Substitutions in a Minibinder Against a Histidine Kinase Domain

A tyrosine marks one end of a long helical surface rich in leucine and valine. This is the binding site on the target, a signal transduction histidine kinase dimerisation/phosphoacceptor domain-containing protein from Marispirochaeta. All structures and outcomes here are computed, and none has been tested by experiment.

Target: MSTISETRNDGIPGSGSLLSVLAHDLNNVLGGVTGALSLIEFEKEDSPDLHNPAYDSYLDILEKSSLRASGIVQQLLVLTRQPTDRSEIIPLAESLERLAASLQAASGTGPAISMEAVPGEARIRGNSIRFEKLILRILLTGHPGRQPDGGEILLSVYPGNGPSGKPGWRLKILGIECGIGLVRELAAWYGPDLDFLSSSVREVDLGFPADVESI

Starting binder: SSSKEEIKEEIMEELEELAEELEEAVEILTELIKKLKGGKVSIDEIRKVAREIRRILQEILRDFEEMERL

Modelled complex:
């Protein structure tokens, strides 16, 4: 395990393959689970004292590792859903809440994710599966080691131009960096219904077309 | 754009299988945690479950690393 393929990345941390990020997270879960179980085994040898503070600490590590593993399962389920060719109405508040919850479940010592109130009328047109994969890939791979102000990621939604200057909704993500190569790759994969901006001050801003049929 | 669909499908099938295997490992671990909190679990049970979880997680990790090289 001394060498991993993350070094194929030519510049910005977090622009490596999504699989490499997930493998790294899983390796940490393996270490946490196996380590905690070994320590619990030592504490239960000859004496089943459940009031030992060390035993409780090891149980806590084991529980946190299990929650992280569950979060990885949820992320894999998002990433493996079969995309349709359909364009549909995506309610941003519900969709972002679901994604943020799955990432917070998987987070051990990672940054907290918070979200400003999303306007209830904020609906975009697009492929909902591609949208969820896009946001998840950004948050998983655009997450550098150092975070501002204690490592919080903030999501906010506001009205603004989508692609081609047409009215839309914009999603601002504060507290992550996405290298320009990663952003271009994801934008090309997502398609023409995305206008993206990336900033060296750890800000990403994404524009999507408004749902014109929502009257 | 359509020329990548075959590789994508193989990776997605593998990831779905890995998600199912990981979920199984989580269920096994959750059950052990409940027993540990109840205080009535033998060292032999801990070792048996630890070996099973280690085997499952190491297999999943190896599969991720193999897919990364594709």
């Amino acid at each position: 395990m001394s060498t991993i393929s993350e070094t194929r990345n030519d510049g910005i941390p977090g622009s490596g393959s999504l699989l490499s990020v997930l493998a790294h997270d899983l390796n940490n879960v393996l270490g946490g689970v196996t380590g905690a179980l070994s320590l619990i085994e030592f504490e239960k040898e000859d004496s089943p004292d459940l009031h030992n503070p060390a035993y409780d600490s090891y149980l806590d590590i084991l529980e946190k590792s299990s929650l992280r593993a569950s979060g990885i399962v949820q992320q894999l389920l998002v990433l493996t859903r079969q995309p349709t060719d359909r364009s549909e109405i995506i309610p941003l508040a519900e969709s972002l809440e679901r994604l943020a919850a799955s990432l917070q479940a998987a987070s051990g010592t990672g940054p907290a994710i918070s979200m400003e109130a999303v306007p209830g009328e904020a609906r975009i047109r697009g492929n909902s599966i591609r949208f969820e994969k896009l946001i998840l890939r950004i948050l998983l791979t655009g997450h550098p080691g150092r975070q501002p102000d204690g490592g919080e990621i903030l999501l906010s939604v506001y009205p603004g131009n989508g692609p081609s200057g047409k009215p839309g909704w914009r999603l601002k993500i504060l507290g992550i960096e996405c290298g320009i190569g990663l952003v271009r790759e994801l934008a090309a994969w997502y398609g023409p219904d995305l206008d993206f901006l990336s900033s060296s001050v750890r800000e990403v801003d994404l524009g999507f077309p408004a749902d014109v049929e929502s009257i | 754009s359509s020329s990548k669909e075959e590789i994508k499908e193989e990776i997605m099938e593998e990831l779905e299988e890995l998600a199912e295997e990981l979920e199984e490992a989580v269920e096994i671990l959750t059950e052990l945690i409940k027993k540990l909190k109840g205080g009535k679990v033998s060292i032999d049970e801990i070792r048996k479950v630890a070996r099973e979880i280690r085997r499952i997680l190491q297999e999943i990790l190896r599969d991720f690393e193999e897919m990364e090289r594709l």

The 70-residue binder lays two helices along this surface. Each design makes substitutions in the template, the best binder so far, and is compared with it.

Design 1. Val26 to His replaces a helix 1 contact with target Ala69, and Ile43 to His a helix 2 contact with target Lys44 and Glu45. Predicted affinity decreases sharply. No reliable complex emerges, so the new contacts are unknown. Polar rings may fit poorly where branched hydrocarbons sat, but neither substitution can be singled out.

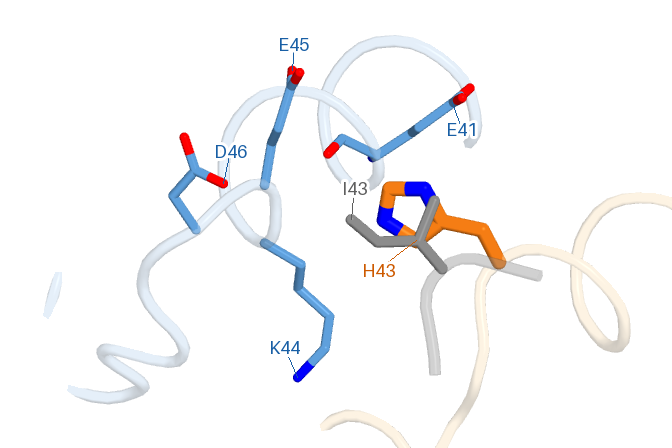
Ile43 to His, laid onto the template's pose near target Glu41, Lys44 and Glu45, with the old side chain gray, the new one orange and target residues blue. Throughout, dashed lines are the polar contacts of just the one model drawn; some don't hold up in repeat predictions, and the text doesn't count them.

Design 2. Two substitutions fall in helix 2: Phe64 to Val and Glu68 to Tyr. The phenylalanine touches target Leu19, Leu22, Ala23, Leu26 and Leu76, while the glutamate meets Leu19 and hydrogen-bonds to Ser20. A large predicted loss follows. Valine reaches only target Leu22 and Ala23, and tyrosine only Leu19. Thinner hydrophobic packing, the missing hydrogen bond, or both may be responsible.

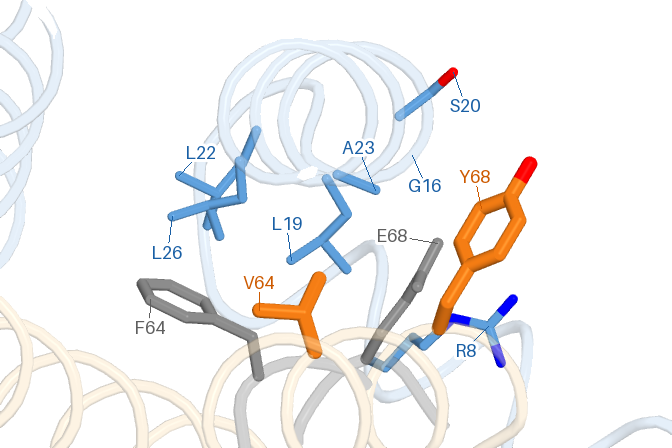
Phe64 to Val and Glu68 to Tyr beside target Leu19, Ser20, Leu22, Ala23 and Leu26.

Design 3. Ile33 to Val shortens a helix 1 side chain resting on target Leu62 and Glu63, while Glu68 to His replaces the partner of target Ser20. Predicted affinity falls steeply. Valine retains only target Leu62, histidine merely grazes Gly16 and Leu19, and the binder's Leu36 backbone loses its hydrogen bond to target Tyr55. The interface appears to loosen at both ends.

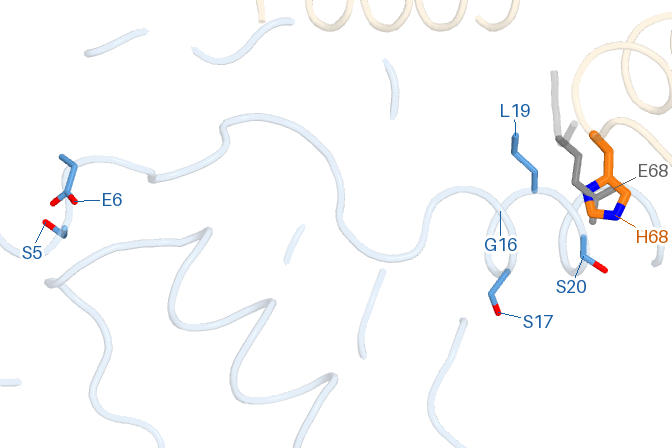
Glu68 to His near target Gly16, Leu19 and Ser20.

Design 4. Val41 to Ile alters a loop residue that brushes target Lys44, and Glu68 to Met removes the carboxylate bonded to target Ser20. Predicted affinity is essentially unchanged, and the template stays. Isoleucine finds no lasting partner, while methionine lies against target Leu19, Ser20 and Ala23. The hydrogen bond thus seems dispensable, perhaps because flexible nonpolar packing replaces it.

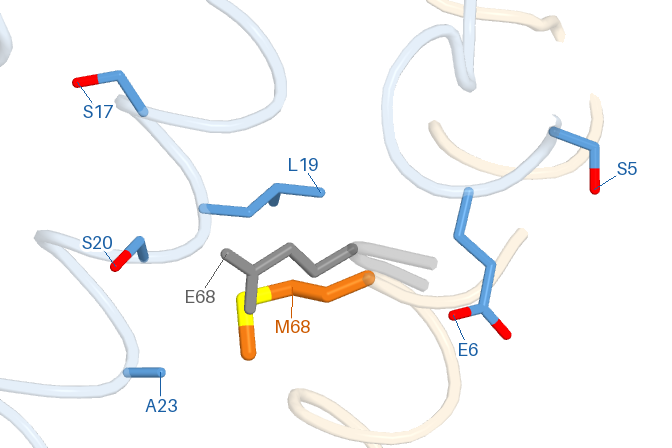
Glu68 to Met beside target Leu19, Ser20 and Ala23.

Design 5. Glu16 to Arg reverses a helix 1 charge next to target Thr80. Leu61 to Gly deletes a helix 2 side chain touching target Ala23, Leu26 and Asn27. Predicted affinity increases, and this design becomes the template. Arginine hydrogen-bonds to the backbone of target Thr80 and extends along Arg81 and Gln82; glycine makes no stable contact. The binder shifts, bringing its Ala19 and Glu23 against target Leu77. Arginine's reach and hydrogen-bond donors suit an exposed backbone, but removing leucine may also allow the new seating.

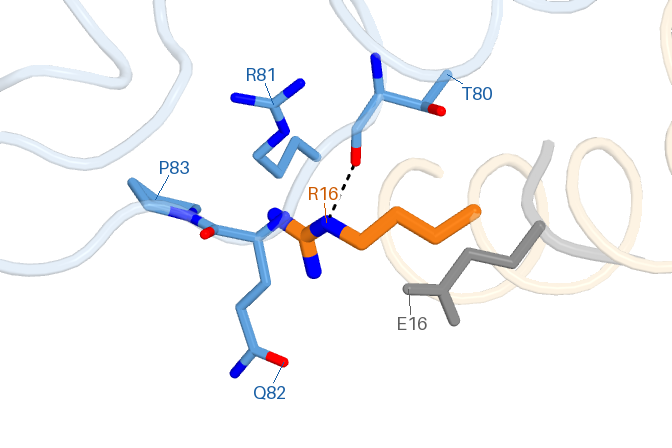
Glu16 to Arg beside target Thr80, Arg81 and Gln82.

Design 6. Leu22 to Gly removes a helix 1 contact with target Leu26 and Val73. Phe64 to Ile replaces a ring that now lies against target Gly16, Ser17 and Ser20. The result is a predicted gain, and both substitutions enter the template. Glycine scarcely touches the target, while isoleucine settles against its Ala23, His24 and Asn27. The binder shifts again, and its Leu18, Ala25 and Leu29 meet target Ala23, Leu30 and Val33, respectively. Less bulk may let the helices seat better, although the two contributions cannot be separated.

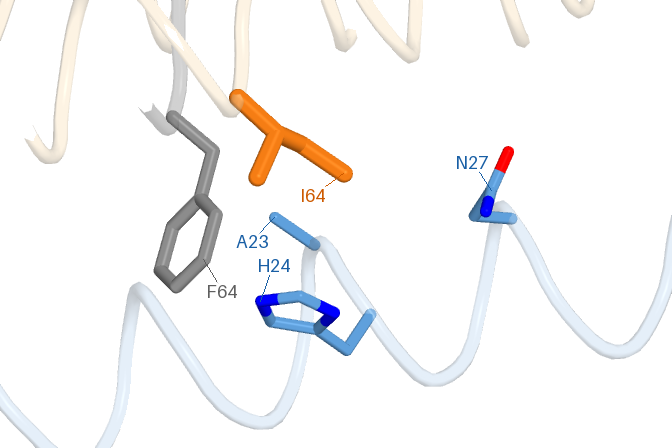
Phe64 to Ile near target Ala23, His24 and Asn27, with the old binder laid onto the new pose.

Design 7. Val26 to Ala trims the contact with target Ala69 and Ser70, and Leu29 to Ile reshapes the helix 1 contact with target Val33. Predicted affinity drops substantially. Isoleucine keeps target Val33 and adds Ser66, but alanine hardly reaches the surface. Because small target residues lie opposite position 26, the binder probably needs valine's bulk to fill the gap.

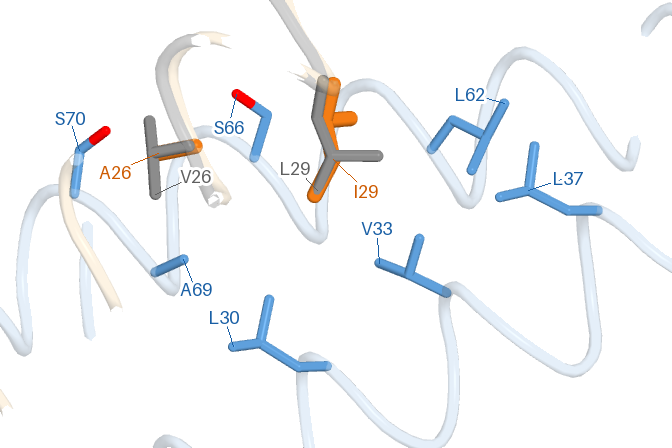
Val26 to Ala and Leu29 to Ile near target Val33, Ser66, Ala69 and Ser70.

Design 8. Met12 to Leu changes a helix 1 contact with target Leu19 and Thr80, and Lys37 to Arg changes the salt-bridge partner of target Glu63. There is no appreciable predicted gain or loss, so neither is kept. Leucine touches target Asp10 and Thr80; arginine meets Leu59 and pairs with both Asp60 and Glu63. Preserving the positive charge seems sufficient, with the extra salt bridge bringing no evident benefit.

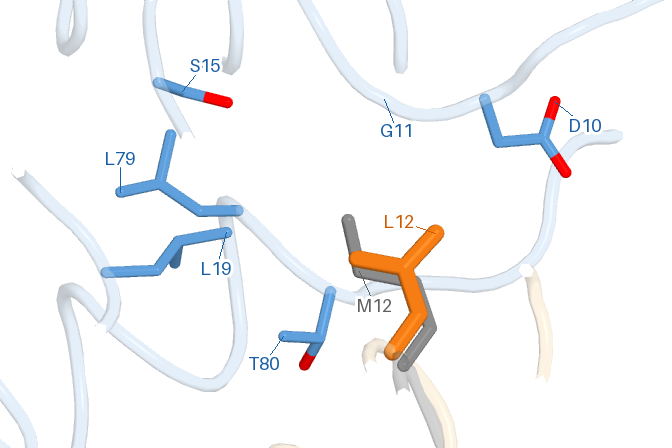
Met12 to Leu near target Asp10, Leu19 and Thr80.

Design 9. Met12 to Leu, opposite target Leu19 and Thr80, is now paired with Leu29 to Ile, opposite target Val33. Predicted affinity holds level, and the template stands. Leucine retains target Thr80, and isoleucine touches Val33 and Leu62. Since isoleucine is tolerated here, Val26 to Ala is the likelier cause of the predicted loss in design 7.

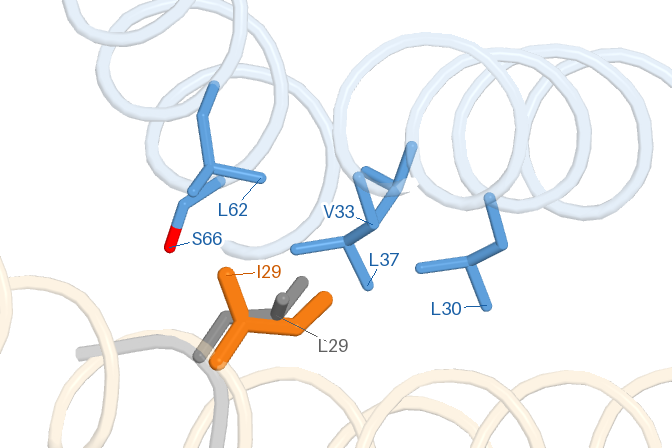
Leu29 to Ile beside target Val33 and Leu62.

Design 10. Leu36 to Phe enlarges a helix 1 residue touching target Ile40 and Leu59, while Ala50 to Val enlarges a helix 2 residue touching target Leu37. Predicted affinity barely moves, and neither is retained. Phenylalanine adds target Leu62, and valine moves to Leu30 and Thr34. The binder shifts and its Arg16 loses the bond to target Thr80, so new packing may simply offset lost contacts.

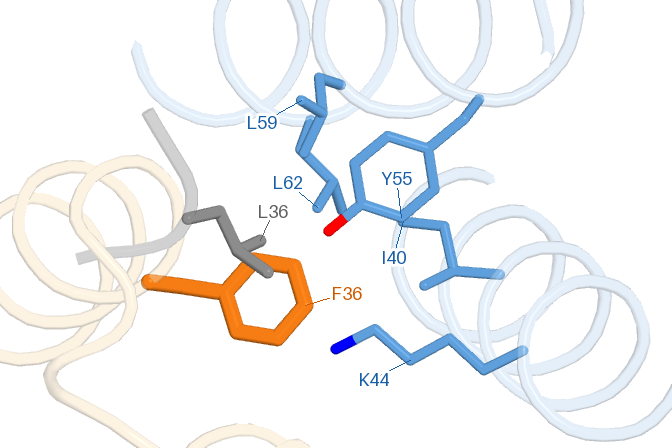
Leu36 to Phe among target Ile40, Tyr55, Leu59 and Leu62.

Design 11. Leu29 to Asp introduces a charge opposite target Val33, and Lys37 to Tyr removes the charge paired with target Glu63. The predicted loss is large. In a shifted pose, aspartate leaves target Val33 for Leu62 and a hydrogen bond to Ser66, while tyrosine only skims Asp56 and Leu59. A carboxylate in nonpolar surroundings and a broken salt bridge are both plausible costs.

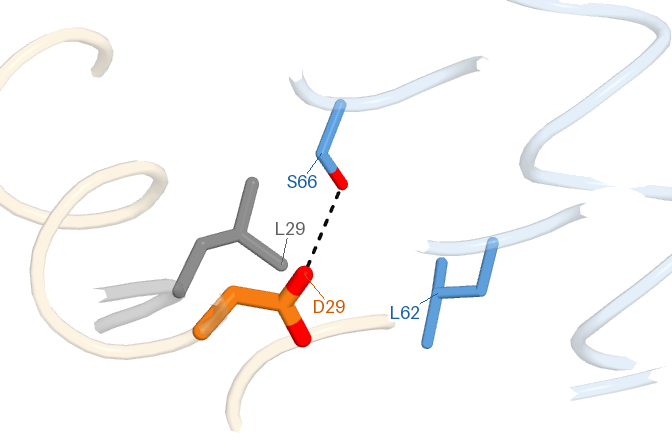
Leu29 to Asp near target Leu62 and Ser66, with the old binder laid onto the new pose.

Design 12. In helix 2, Ile46 to Leu alters a contact with target Glu41, and Ala50 to Val one with target Leu37. Predicted affinity stays about the same, as does the template. Leucine touches target Ile40 as well as Glu41, and valine remains on Leu37. This stretch apparently accommodates modest changes in aliphatic shape without rewarding them.

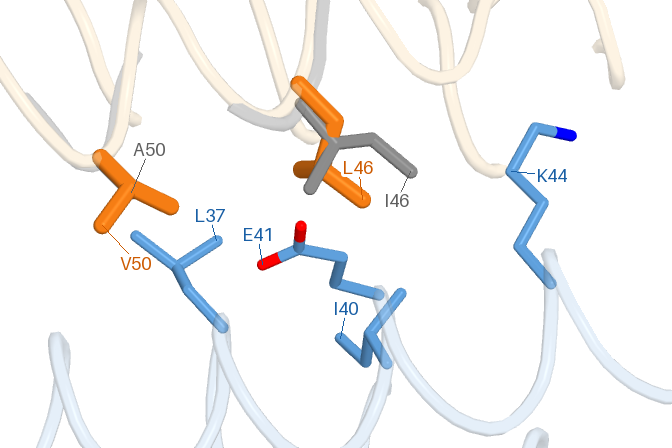
Ile46 to Leu and Ala50 to Val beside target Leu37, Ile40 and Glu41.

Design 13. Leu29 to Tyr puts a ring opposite target Val33, and Val49 to Ile extends a helix 2 residue that grazes target Leu37. Predicted affinity decreases greatly. Tyrosine touches target Val33 and Ser66 and hydrogen-bonds to the Leu62 backbone; isoleucine has no persistent contact. The binder's Ala50 leaves target Leu37, and its Arg16 loses the bond to target Thr80. The ring may be too bulky, though its effect is not isolated.

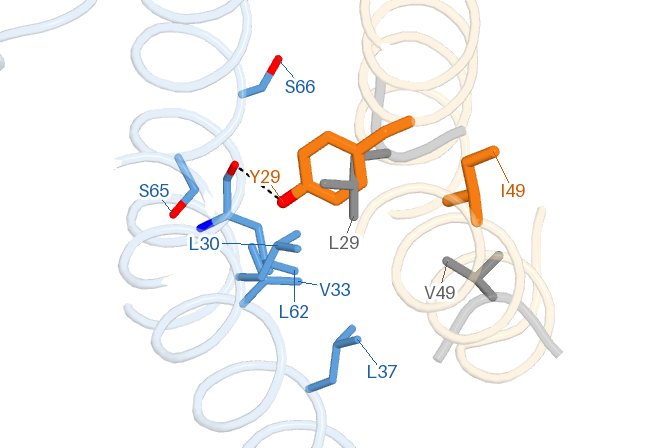
Leu29 to Tyr and Val49 to Ile near target Val33, Leu37, Leu62 and Ser66.

Design 14. Leu29 to Thr places a smaller, polar residue against target Val33. Arg47 to Lys changes the helix 2 partner of target Glu41 and Glu45. The predicted effect is negligible, and the template is unaltered. Threonine touches target Val33 and Leu62, and lysine preserves both salt bridges. Position 29 seems to accept compact, uncharged residues, and position 47 either positive side chain.

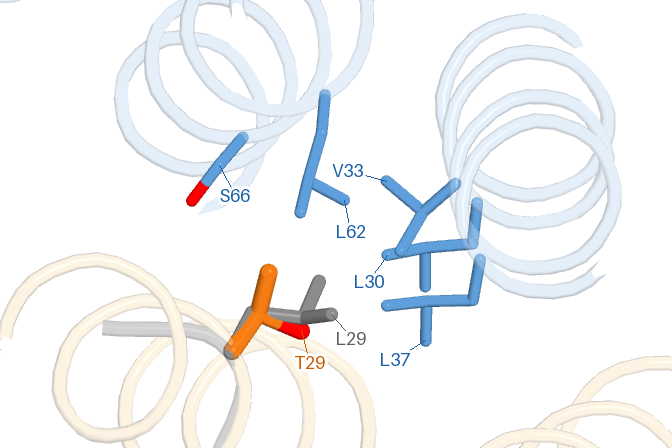
Leu29 to Thr beside target Val33 and Leu62.

Design 15. Ile46 to Phe introduces a ring opposite target Glu41, and Arg54 to Leu replaces a helix 2 contact with target Thr34. A severe predicted loss results. The complex cannot be placed with confidence, so contacts offer no explanation. Crowding by the ring or removal of the long, charged arginine could contribute.

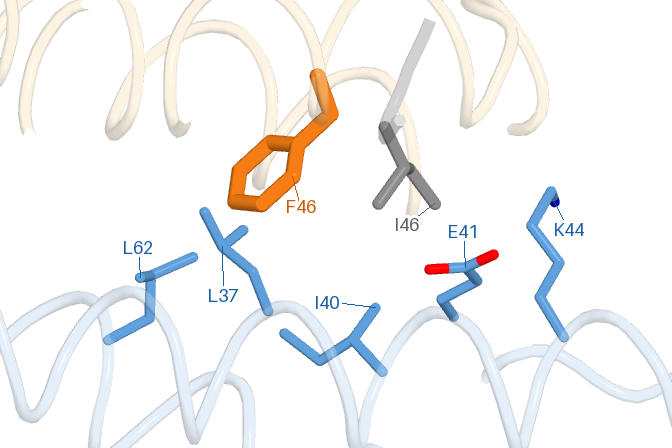
Ile46 to Phe, laid onto the template's pose near target Leu37, Ile40, Glu41 and Lys44.

The best binder is design 6, which carries Glu16 to Arg, Leu22 to Gly, Leu61 to Gly and Phe64 to Ile. Its modelled interface is confident, and its predicted affinity is far above that of the starting binder.

Final binder: SSSKEEIKEEIMEELRELAEEGEEAVEILTELIKKLKGGKVSIDEIRKVAREIRRILQEIGRDIEEMERL

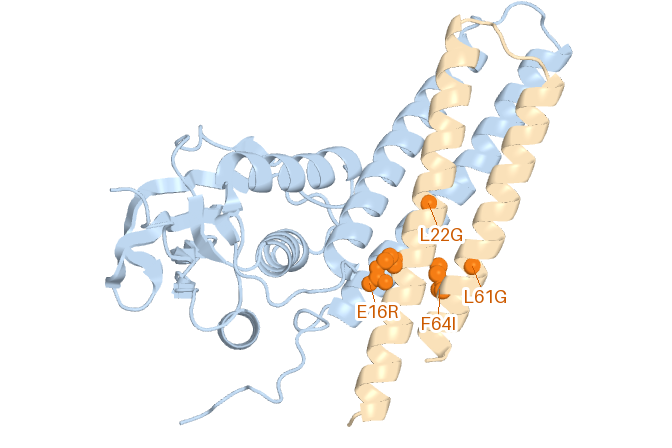
The final complex, with the target pale blue, the binder pale orange and side chains that differ from the start shown as orange spheres.

The predictions favor a nonpolar strip on the binder with charged residues at its margins. In helix 1, they favor valine at 26 against target Ala69 and Ser70, a compact uncharged residue at 29 against target Val33, and hydrophobic residues at 33 and 36 against target Leu62, Leu59 and Ile40. Helix 2 contributes aliphatic residues at 43, 46, 50 and 57. Positive side chains at 37 and 47 complement target Glu63, Glu41 and Glu45.

Arginine at 16, reaching the target Thr80 backbone, is favored together with glycine at 61, and isoleucine at 64 together with glycine at 22. Substitutions to avoid, each seen only in a pair with a large predicted loss, include alanine or histidine at 26, aspartate or tyrosine at 29, tyrosine at 37 and phenylalanine at 46. Overall, the predictions favor side chains sized to let both helices seat well, since added local contacts often bring no predicted gain.